Redesigning a three-helix minibinder against a ribonuclease HI family protein

The target is a ribonuclease HI family protein from Chthonomonadales, and the sequence used here may be one domain of it. Enzymes of this family cut the RNA strand of RNA-DNA hybrids.

Target sequence: MSLSQTGGSEKKVGESTSKFWKAWVDGAARGNPGPAGIGVHIEDADGKVLKEVGEPLGRTTNNVAEYSAMVRALEEALALGCAHLLVYTDSELMAHQINGKYAVKAVHLKPMFARVQQLLAHFDSVKVQHVRRELNKKADALSNVGADAVQ

The binder is a minibinder of 72 residues, and the design that serves as the first incumbent reads as follows.

Starting binder sequence: MSEEEERRLFERLVRAFRELIERLPEDKQREYYEALEIMEGLFRGPPRFSRRVYLIYAIFFAENLRADVDAQ

In silico complex, binder last:
């Protein structure tokens, strides 16, 4: 990932989302903590699927798995050259924490929250939005494949 | 780095972190031990992304635990 961007960076643009890539993220844990996995699905602005991740993630909590999926999605998008990203999650808690509506009080979530904030700062424009579970089915399926693969 | 070298480093880090946690007030100790358990669970996961998430925790501990101890 390169930090070299054009010098005339105007990030606040009240424009449509037609130039935005989209990512869907989900974490799954079988117990709290338990065997966990992450799911990530990324499309470019035209709806072309660019990346799918369904991977195991040790034993952890659902919220850590959700944040881990977010970190992975942001990393993959930046590596692919994404400048404008819209990220969907069915975790209302995480979306509100990332968007500043809820404080992150649990010490065990603070490392992940801090990493997400670092990654978000690299985008020209990024939005994190809560969606109903029914609108997050691909990421949900991928995260379950990951969780079921944990030994 | 070999699997054995990684495990040895992990064990040294956990020991160092436990020693620092022990210097904190009891309520802070409980919070950090909870986070340490998460870090351990991630380390024992697959040697791919789970290990990178473990490193996020290890870095967080290195940056913040000492500062909390010094604030006591």
């Amino acid at each position: 990932m390169s930090l070299s961007q054009t010098g005339g960076s105007e990030k606040k643009v009240g424009e449509s989302t037609s130039k935005f890539w989209k990512a869907w993220v989900d974490g799954a844990a079988r117990g709290n903590p338990g065997p966990a996995g992450i799911g990530v699905h990324i499309e470019d602005a035209d709806g072309k699927v660019l990346k799918e991740v369904g991977e195991p993630l040790g034993r952890t909590t659902n919220n850590v798995a959700e944040y881990s999926a977010m970190v992975r999605a942001l990393e993959e998008a930046l590596a692919l050259g994404c400048a404008h990203l819209l990220v969907y999650t069915d975790s209302e808690l995480m979306a509100h924490q990332i968007n500043g509506k809820y404080a992150v009080k649990a010490v065990h979530l603070k490392p992940m929250f801090a990493r997400v904030q670092q990654l978000l700062a690299h985008f020209d424009s990024v939005k994190v939005q809560h969606v109903r579970r029914e609108l997050n089915k691909k990421a949900d399926a991928l995260s379950n494949v990951g969780a079921d693969a944990v030994q | 780095m070999s699997e054995e070298e990684e495990r040895r480093l992990f064990e040294r880090l956990v020991r160092a972190f436990r020693e620092l946690i022990e210097r904190l007030p009891e309520d802070k100790q409980r919070e950090y031990y909870e986070a340490l358990e998460i870090m351990e669970g991630l380390f024992r996961g697959p040697p791919r992304f789970s290990r990178r998430v473990y490193l996020i925790y290890a870095i967080f501990f290195a940056e913040n635990l000492r500062a909390d101890v010094d604030a006591q």

Every structure and every change in binding described here is computed; none has been measured, so whether any of these designs really binds is unknown.

The site on the target has two halves. One is a greasy, partly charged surface made by helices: Val64, Ser68, Val71, Arg72 and Glu75 on one side, and Val107, His108, Lys110, Pro111, Met112 and Arg115 on the other. The second half is an exposed strand edge, running from Glu55 through Pro56, Leu57, Gly58 and Arg59 to Thr60, with Ile38 close by. The binder covers this surface with its second and third helices and the loop between them. From helix 2, Glu31, Tyr32, Glu34, Ala35 and Ile38 lie along the target's Val107 and His108, while Leu42 reaches target Leu57. In the loop, Pro46 rests on target Pro56. From helix 3, Phe49 and Ser50 meet the strand edge, Arg52 pairs with target Glu75, and Val53, Ile56, Tyr57 and Phe60 run across Pro111 and its neighbours.

The first variant changes phenylalanine 60 to tryptophan. Phe60 sits near the end of helix 3, where its ring lies against the target's Lys110 and Pro111. Predicted affinity increases, so the substitution is carried forward and Trp60 becomes part of the incumbent. In the model, the new side chain keeps both of those contacts and adds Val107. The likely reason is size: the larger aromatic surface of tryptophan covers more of a nonpolar patch.

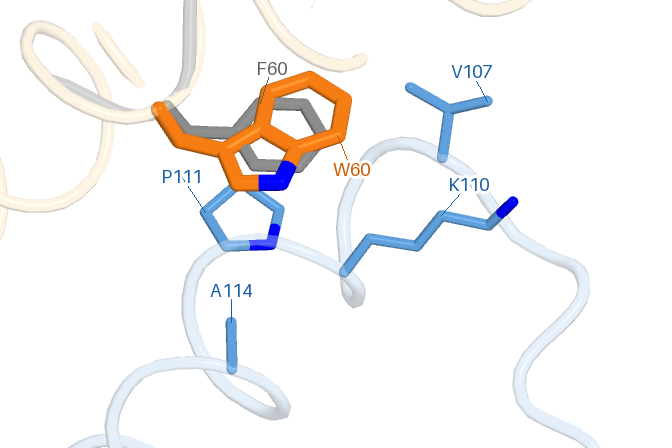
Phenylalanine 60 to tryptophan, with the old side chain in gray, the new one in orange and target residues Val107, Lys110, Pro111 and Ala114 in blue. The close-ups each come from a single predicted structure, whose polar contacts are dashed; the description keeps to bonds found in a majority of the models.

The second variant changes tyrosine 57 to phenylalanine. Tyr57, one helical turn before position 60, packs against target His108, Pro111 and Met112, and its side chain also makes a hydrogen bond to the backbone of His108. The substitution removes only the hydroxyl group. It is predicted to be strongly damaging, and the incumbent keeps its tyrosine. Phe57 still packs on the same three residues and also touches Val64, while Leu42 gains a contact with target Thr60. Since nonpolar contact is preserved, the lost hydrogen bond is the probable cause.

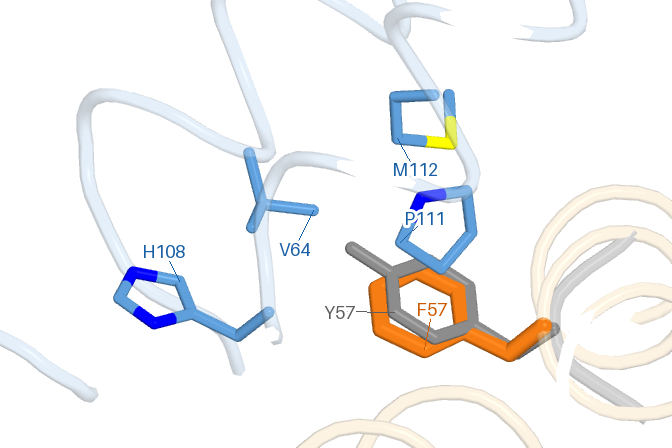
Tyrosine 57 to phenylalanine, shown with target residues Val64, His108, Pro111 and Met112.

Next, arginine 44 to aspartate, at the end of helix 2. Arg44 has no steady contact with the target, so this substitution reverses a charge at the rim of the interface. Predicted affinity decreases by a large margin, and the incumbent is unchanged. Asp44 makes no steady contact either. The one recorded difference is nearby, where Pro46 no longer packs on target Leu57 as it does in the incumbent. That is a small change beside so large an effect, and the contacts do not really explain it.

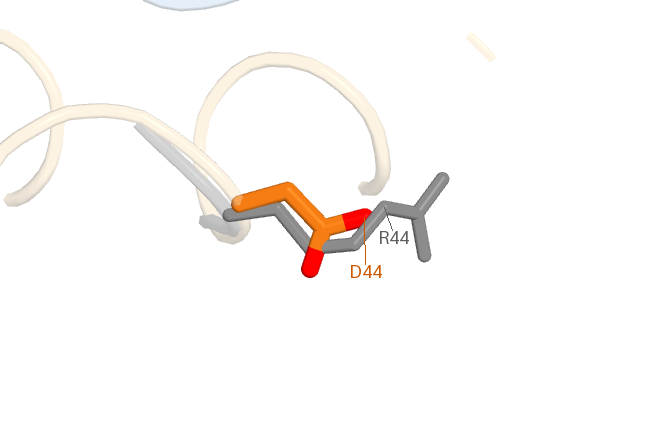
Arginine 44 to aspartate, a position with no target residue close enough to be drawn.

The fourth variant turns to the start of helix 3 and changes phenylalanine 49 to tyrosine. Phe49 is among the best-connected residues of the binder, packing on Ile38, Leu57, Ser68, Val71 and Arg72 of the target. The substitution is predicted to be neutral, and the incumbent stays as it was. Tyr49 keeps all of those contacts except the one with Val71, and its side chain gains hydrogen bonds to the backbone of Ser68 and Arg72. A plausible reading is that the new polar contacts roughly pay for burying a hydroxyl group.

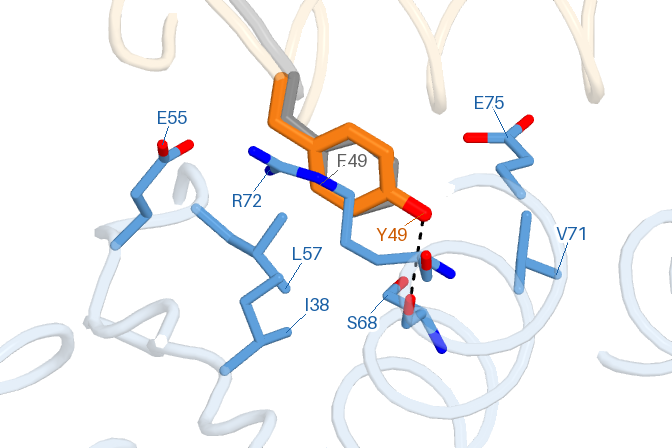
Phenylalanine 49 to tyrosine, shown with target residues Ile38, Glu55, Leu57, Ser68, Val71, Arg72 and Glu75.

Position 57 comes up again, this time with tyrosine 57 to valine. The incumbent's tyrosine offers both a broad ring against His108, Pro111 and Met112 and the hydrogen bond to the His108 backbone; valine is small and has no polar group. The variant is expected to hurt binding badly, and it is not adopted. Val57 touches only Pro111. The surroundings shift as well: Ala35 loses Val107 and Ile38 loses Val64, while Ile38 gains Thr61, Leu42 gains Thr60, and the Ser50 hydrogen bond moves from the backbone of Gly58 to that of Leu57. Valine probably fails on both counts, since it cannot fill the space or make the hydrogen bond.

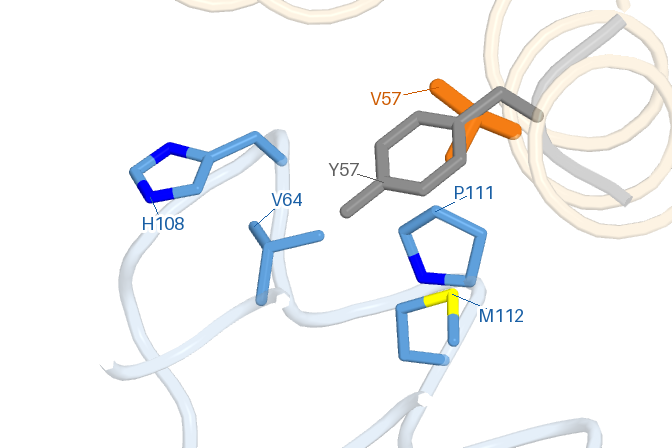
Tyrosine 57 to valine, shown with target residues Val64, His108, Pro111 and Met112.

The sixth variant changes serine 50 to alanine. Ser50 lies in helix 3 beside the strand edge, where it packs on target Leu57 and its side chain makes a hydrogen bond to the backbone of Gly58. This loss of a single hydroxyl is predicted to be highly deleterious, and serine stays. Ala50 still packs on Leu57, so the missing hydrogen bond is the simplest explanation.

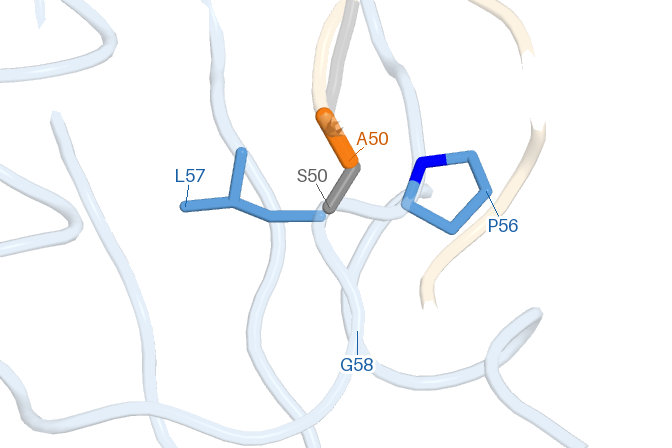
Serine 50 to alanine, shown with target residues Pro56, Leu57 and Gly58.

In helix 2, the next substitution is leucine 42 to isoleucine. Leu42 packs on target Leu57, and isoleucine has the same atoms arranged differently, with the branch closer to the backbone. Despite that similarity, predicted affinity decreases sharply, and the incumbent is kept. Ile42 makes only marginal contact with Leu57, Arg59, Thr60 and Val64. The backbone of Gly41 gains a hydrogen bond to the backbone of Arg59, but Pro46 loses Leu57 and Ser50 loses its hydrogen bond to Gly58. The changed shape may fit this spot poorly, though the contacts alone do not settle it.

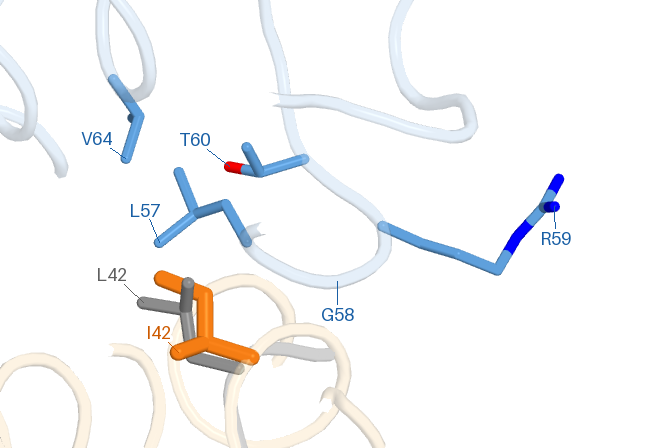
Leucine 42 to isoleucine, shown with target residues Leu57, Gly58, Arg59, Thr60 and Val64.

Position 49 is then tried with phenylalanine 49 to isoleucine, which replaces a flat ring with a smaller, branched side chain. In the incumbent the ring spans Ile38, Leu57, Ser68, Val71 and Arg72. The variant is predicted to be damaging, and Phe49 remains. Ile49 packs on Glu55, Pro56 and Leu57 instead, leaving Ile38 and the helix residues uncovered. Elsewhere, Leu42 gains Thr60, Pro46 loses Leu57 and Ser50 loses its hydrogen bond to Gly58. Most likely the aliphatic side chain is too small to bridge strand and helix as the ring does.

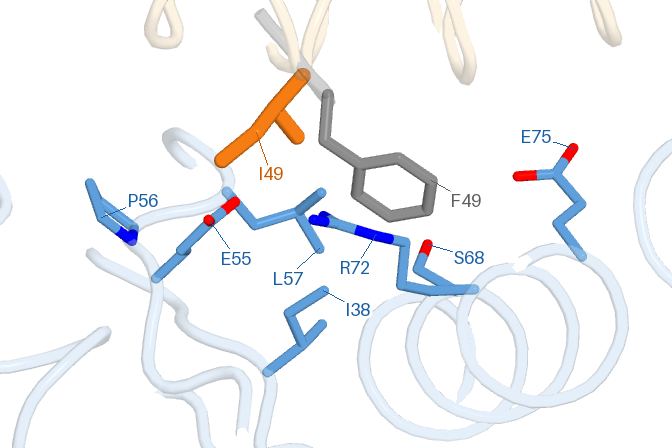
Phenylalanine 49 to isoleucine, shown with target residues Ile38, Glu55, Pro56, Leu57, Ser68, Arg72 and Glu75.

The ninth variant changes arginine 52 to serine. Arg52 faces a mixed environment on the target: it forms a salt bridge with Glu75 but also sits close to Arg72, which carries the same charge. Removing it therefore takes away an attraction and a repulsion together. The substitution is expected to hurt, and arginine is retained. Ser52 has no steady contact with the target, and the hydrogen bond from Ser50 to Gly58 is also absent. It seems that the salt bridge is worth more than the nearby like charge costs.

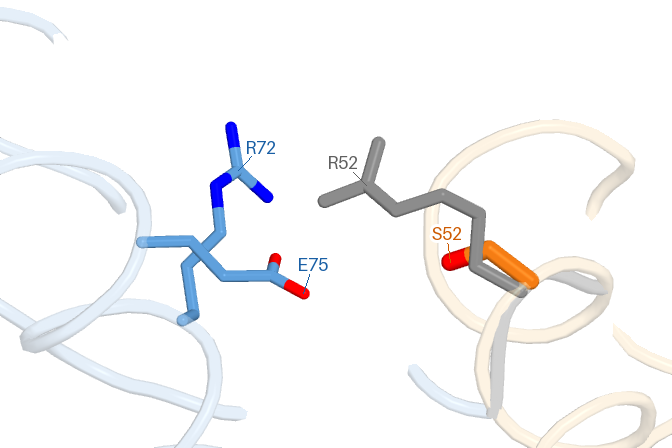
Arginine 52 to serine, shown with target residues Arg72 and Glu75.

Leucine 42 to alanine revisits helix 2 and trims the side chain that packs on target Leu57. This one is predicted to be tolerated, with affinity about level with the incumbent, which stays in place. Ala42 has little more than a marginal contact with Arg59. Losing the leucine's packing therefore appears to cost little, so that loss cannot by itself account for the poor prediction for isoleucine here. Bulk of the wrong shape may matter more than missing bulk.

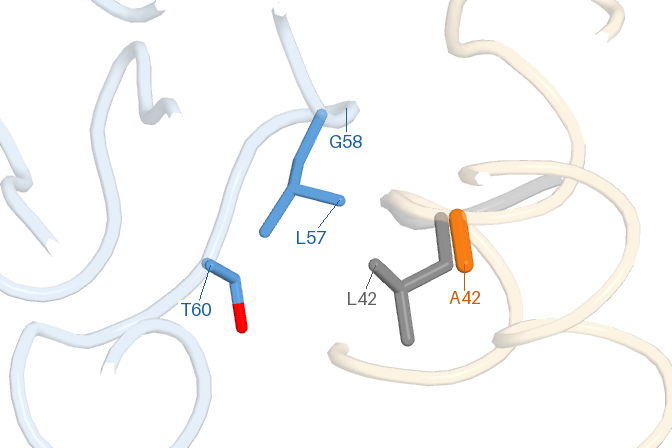
Leucine 42 to alanine, shown with target residues Leu57, Gly58 and Thr60.

Alanine 35 to arginine places a long, charged side chain in the middle of helix 2. Ala35 is small and sits directly against target Val107 and His108. The substitution is predicted to be severely damaging, and alanine stays. The model cannot place Arg35 reliably, so no new contacts can be described. A large, charged group is probably a poor match for a position where a small residue fits closely.

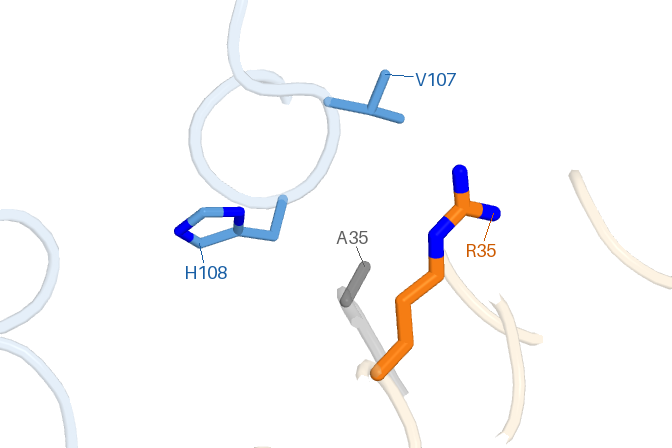
Alanine 35 to arginine, shown with target residues Val107 and His108.

Near the start of the same helix, glutamate 31 is changed to leucine. Glu31 packs on target Val107 through its side chain, and leucine would seem well suited to a valine neighbour. Even so, predicted affinity decreases greatly, and the incumbent keeps glutamate. Leu31 packs on Val107 just as Glu31 does, so the contacts offer no explanation for the drop.

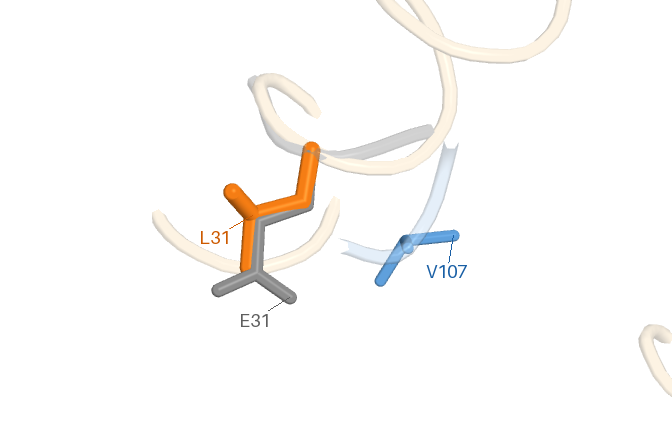
Glutamate 31 to leucine, shown with target residue Val107.

Next door, tyrosine 32 to phenylalanine removes a hydroxyl from another residue that packs on Val107. The variant is predicted to be strongly deleterious, and tyrosine is kept. Phe32 still packs on Val107. The recorded loss is at a distance, where Ser50 no longer makes its hydrogen bond to Gly58. Tyr32 has no recorded hydrogen bond to the target, so the reason its hydroxyl matters remains open.

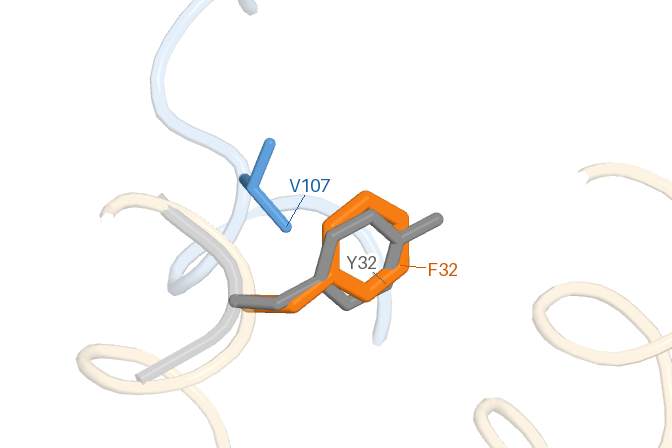
Tyrosine 32 to phenylalanine, shown with target residue Val107.

The incumbent's Trp60 is tested by a change from tryptophan 60 to glutamate. The tryptophan covers Val107, Lys110 and Pro111, and glutamate puts a short, negatively charged side chain in its place. Binding is predicted to weaken, and tryptophan stays. Glu60 packs on Pro111 and Ala114 and makes a hydrogen bond to Gln118, but contact with Val107 and Lys110 is gone. Val53 gains Leu57, whereas Pro46 loses Leu57 and Ile56 loses Pro111. The new hydrogen bond apparently does not make up for the lost aromatic surface.

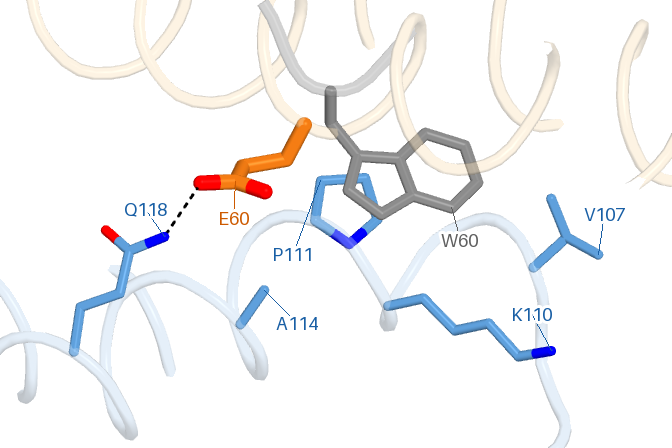
Tryptophan 60 to glutamate, shown with target residues Val107, Lys110, Pro111, Ala114 and Gln118.

In the loop between helices 2 and 3, proline 46 is changed to methionine. Pro46 packs on target Pro56 and Leu57, and methionine is also nonpolar, but longer and far more flexible. The substitution is predicted to be very damaging, and proline remains. Met46 has no dependable position in the model, which would fit a flexible side chain failing to replace a rigid one.

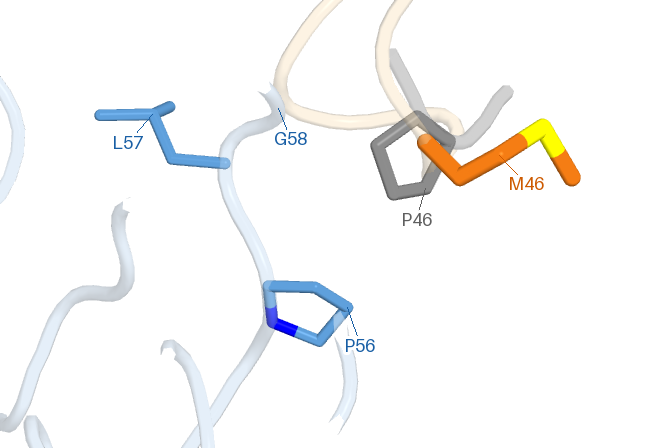
Proline 46 to methionine, shown with target residues Pro56, Leu57 and Gly58.

Tyrosine 57 to leucine tests a larger aliphatic side chain at that position. The question is whether good nonpolar packing can stand in for the tyrosine's ring and its hydrogen bond to the His108 backbone. Predicted affinity falls far below that of the incumbent, which is unchanged. Leu57 of the binder does pack on target His108, Pro111 and Met112, as tyrosine does, but it cannot make the hydrogen bond. Around it, Ala35 loses Val107, Ile38 loses Val64 and Ser50 loses Gly58, while Leu42 gains Thr60 and the Gly41 backbone bonds to that of Arg59. As with phenylalanine, the missing hydroxyl is the likeliest cause.

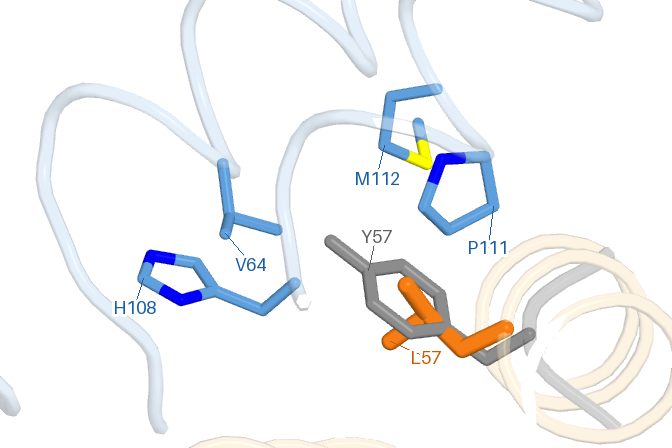
Tyrosine 57 to leucine, shown with target residues Val64, His108, Pro111 and Met112.

Another loop variant changes proline 47 to threonine. Pro47 follows Pro46 and has no steady contact with the target, although the strand edge is near. The substitution is predicted to be advantageous, and it is carried forward into the incumbent. Thr47 packs on Glu55 and Pro56, which extends the loop's contact along the strand and probably accounts for the gain. The model also loses the Ser50 hydrogen bond to Gly58, yet the overall prediction still improves.

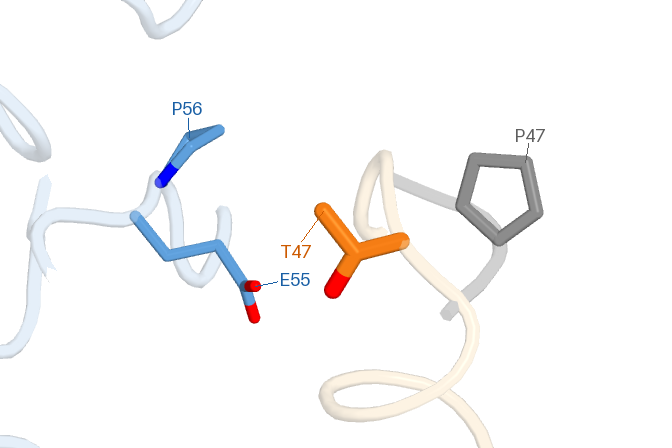
Proline 47 to threonine, shown with target residues Glu55 and Pro56.

The best design overall carries two substitutions, phenylalanine 60 to tryptophan and proline 47 to threonine, and its predicted gain in affinity over the starting design is large.

Final binder sequence: MSEEEERRLFERLVRAFRELIERLPEDKQREYYEALEIMEGLFRGPTRFSRRVYLIYAIWFAENLRADVDAQ

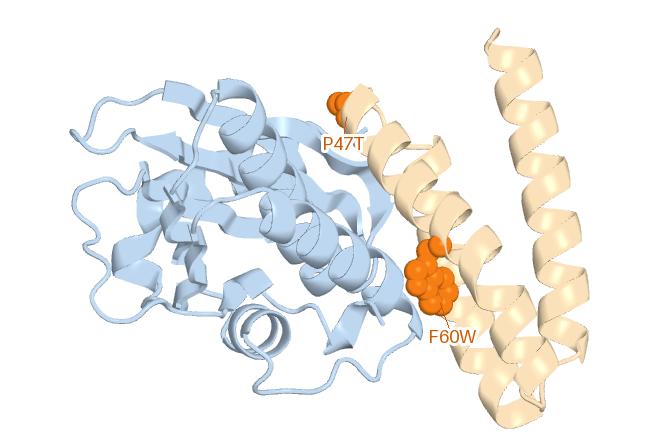
The whole final complex, with the target in pale blue, the binder in pale orange and the side chains that differ from the start as orange spheres.

Taken together, the predictions favor a binder that reads this target as a nonpolar surface with a few exact polar demands. Position 57 is the clearest case: it wants tyrosine, because phenylalanine, leucine and valine all lose the hydrogen bond to the His108 backbone and all are predicted to be far weaker. Position 60 wants a broad aromatic side chain over Val107, Lys110 and Pro111, with tryptophan favored over phenylalanine and glutamate best avoided. Position 49 also wants an aromatic ring, where phenylalanine and tyrosine are about equal and isoleucine falls short.

Position 52 favors a positive charge to pair with Glu75, even with Arg72 close by. Position 50 favors serine over alanine, although its hydrogen bond to Gly58 is absent from the final model, so that bond may not be essential in every context. In the loop, the predictions favor proline at 46 and threonine at 47, both against the strand edge around Pro56.

Along helix 2, position 35 should stay small and uncharged beside Val107 and His108. Position 42 accepts alanine as well as leucine, but not isoleucine. Glutamate 31, tyrosine 32 and arginine 44 are best left alone: each substitution tried there is predicted to be costly, for reasons the contacts do not reveal.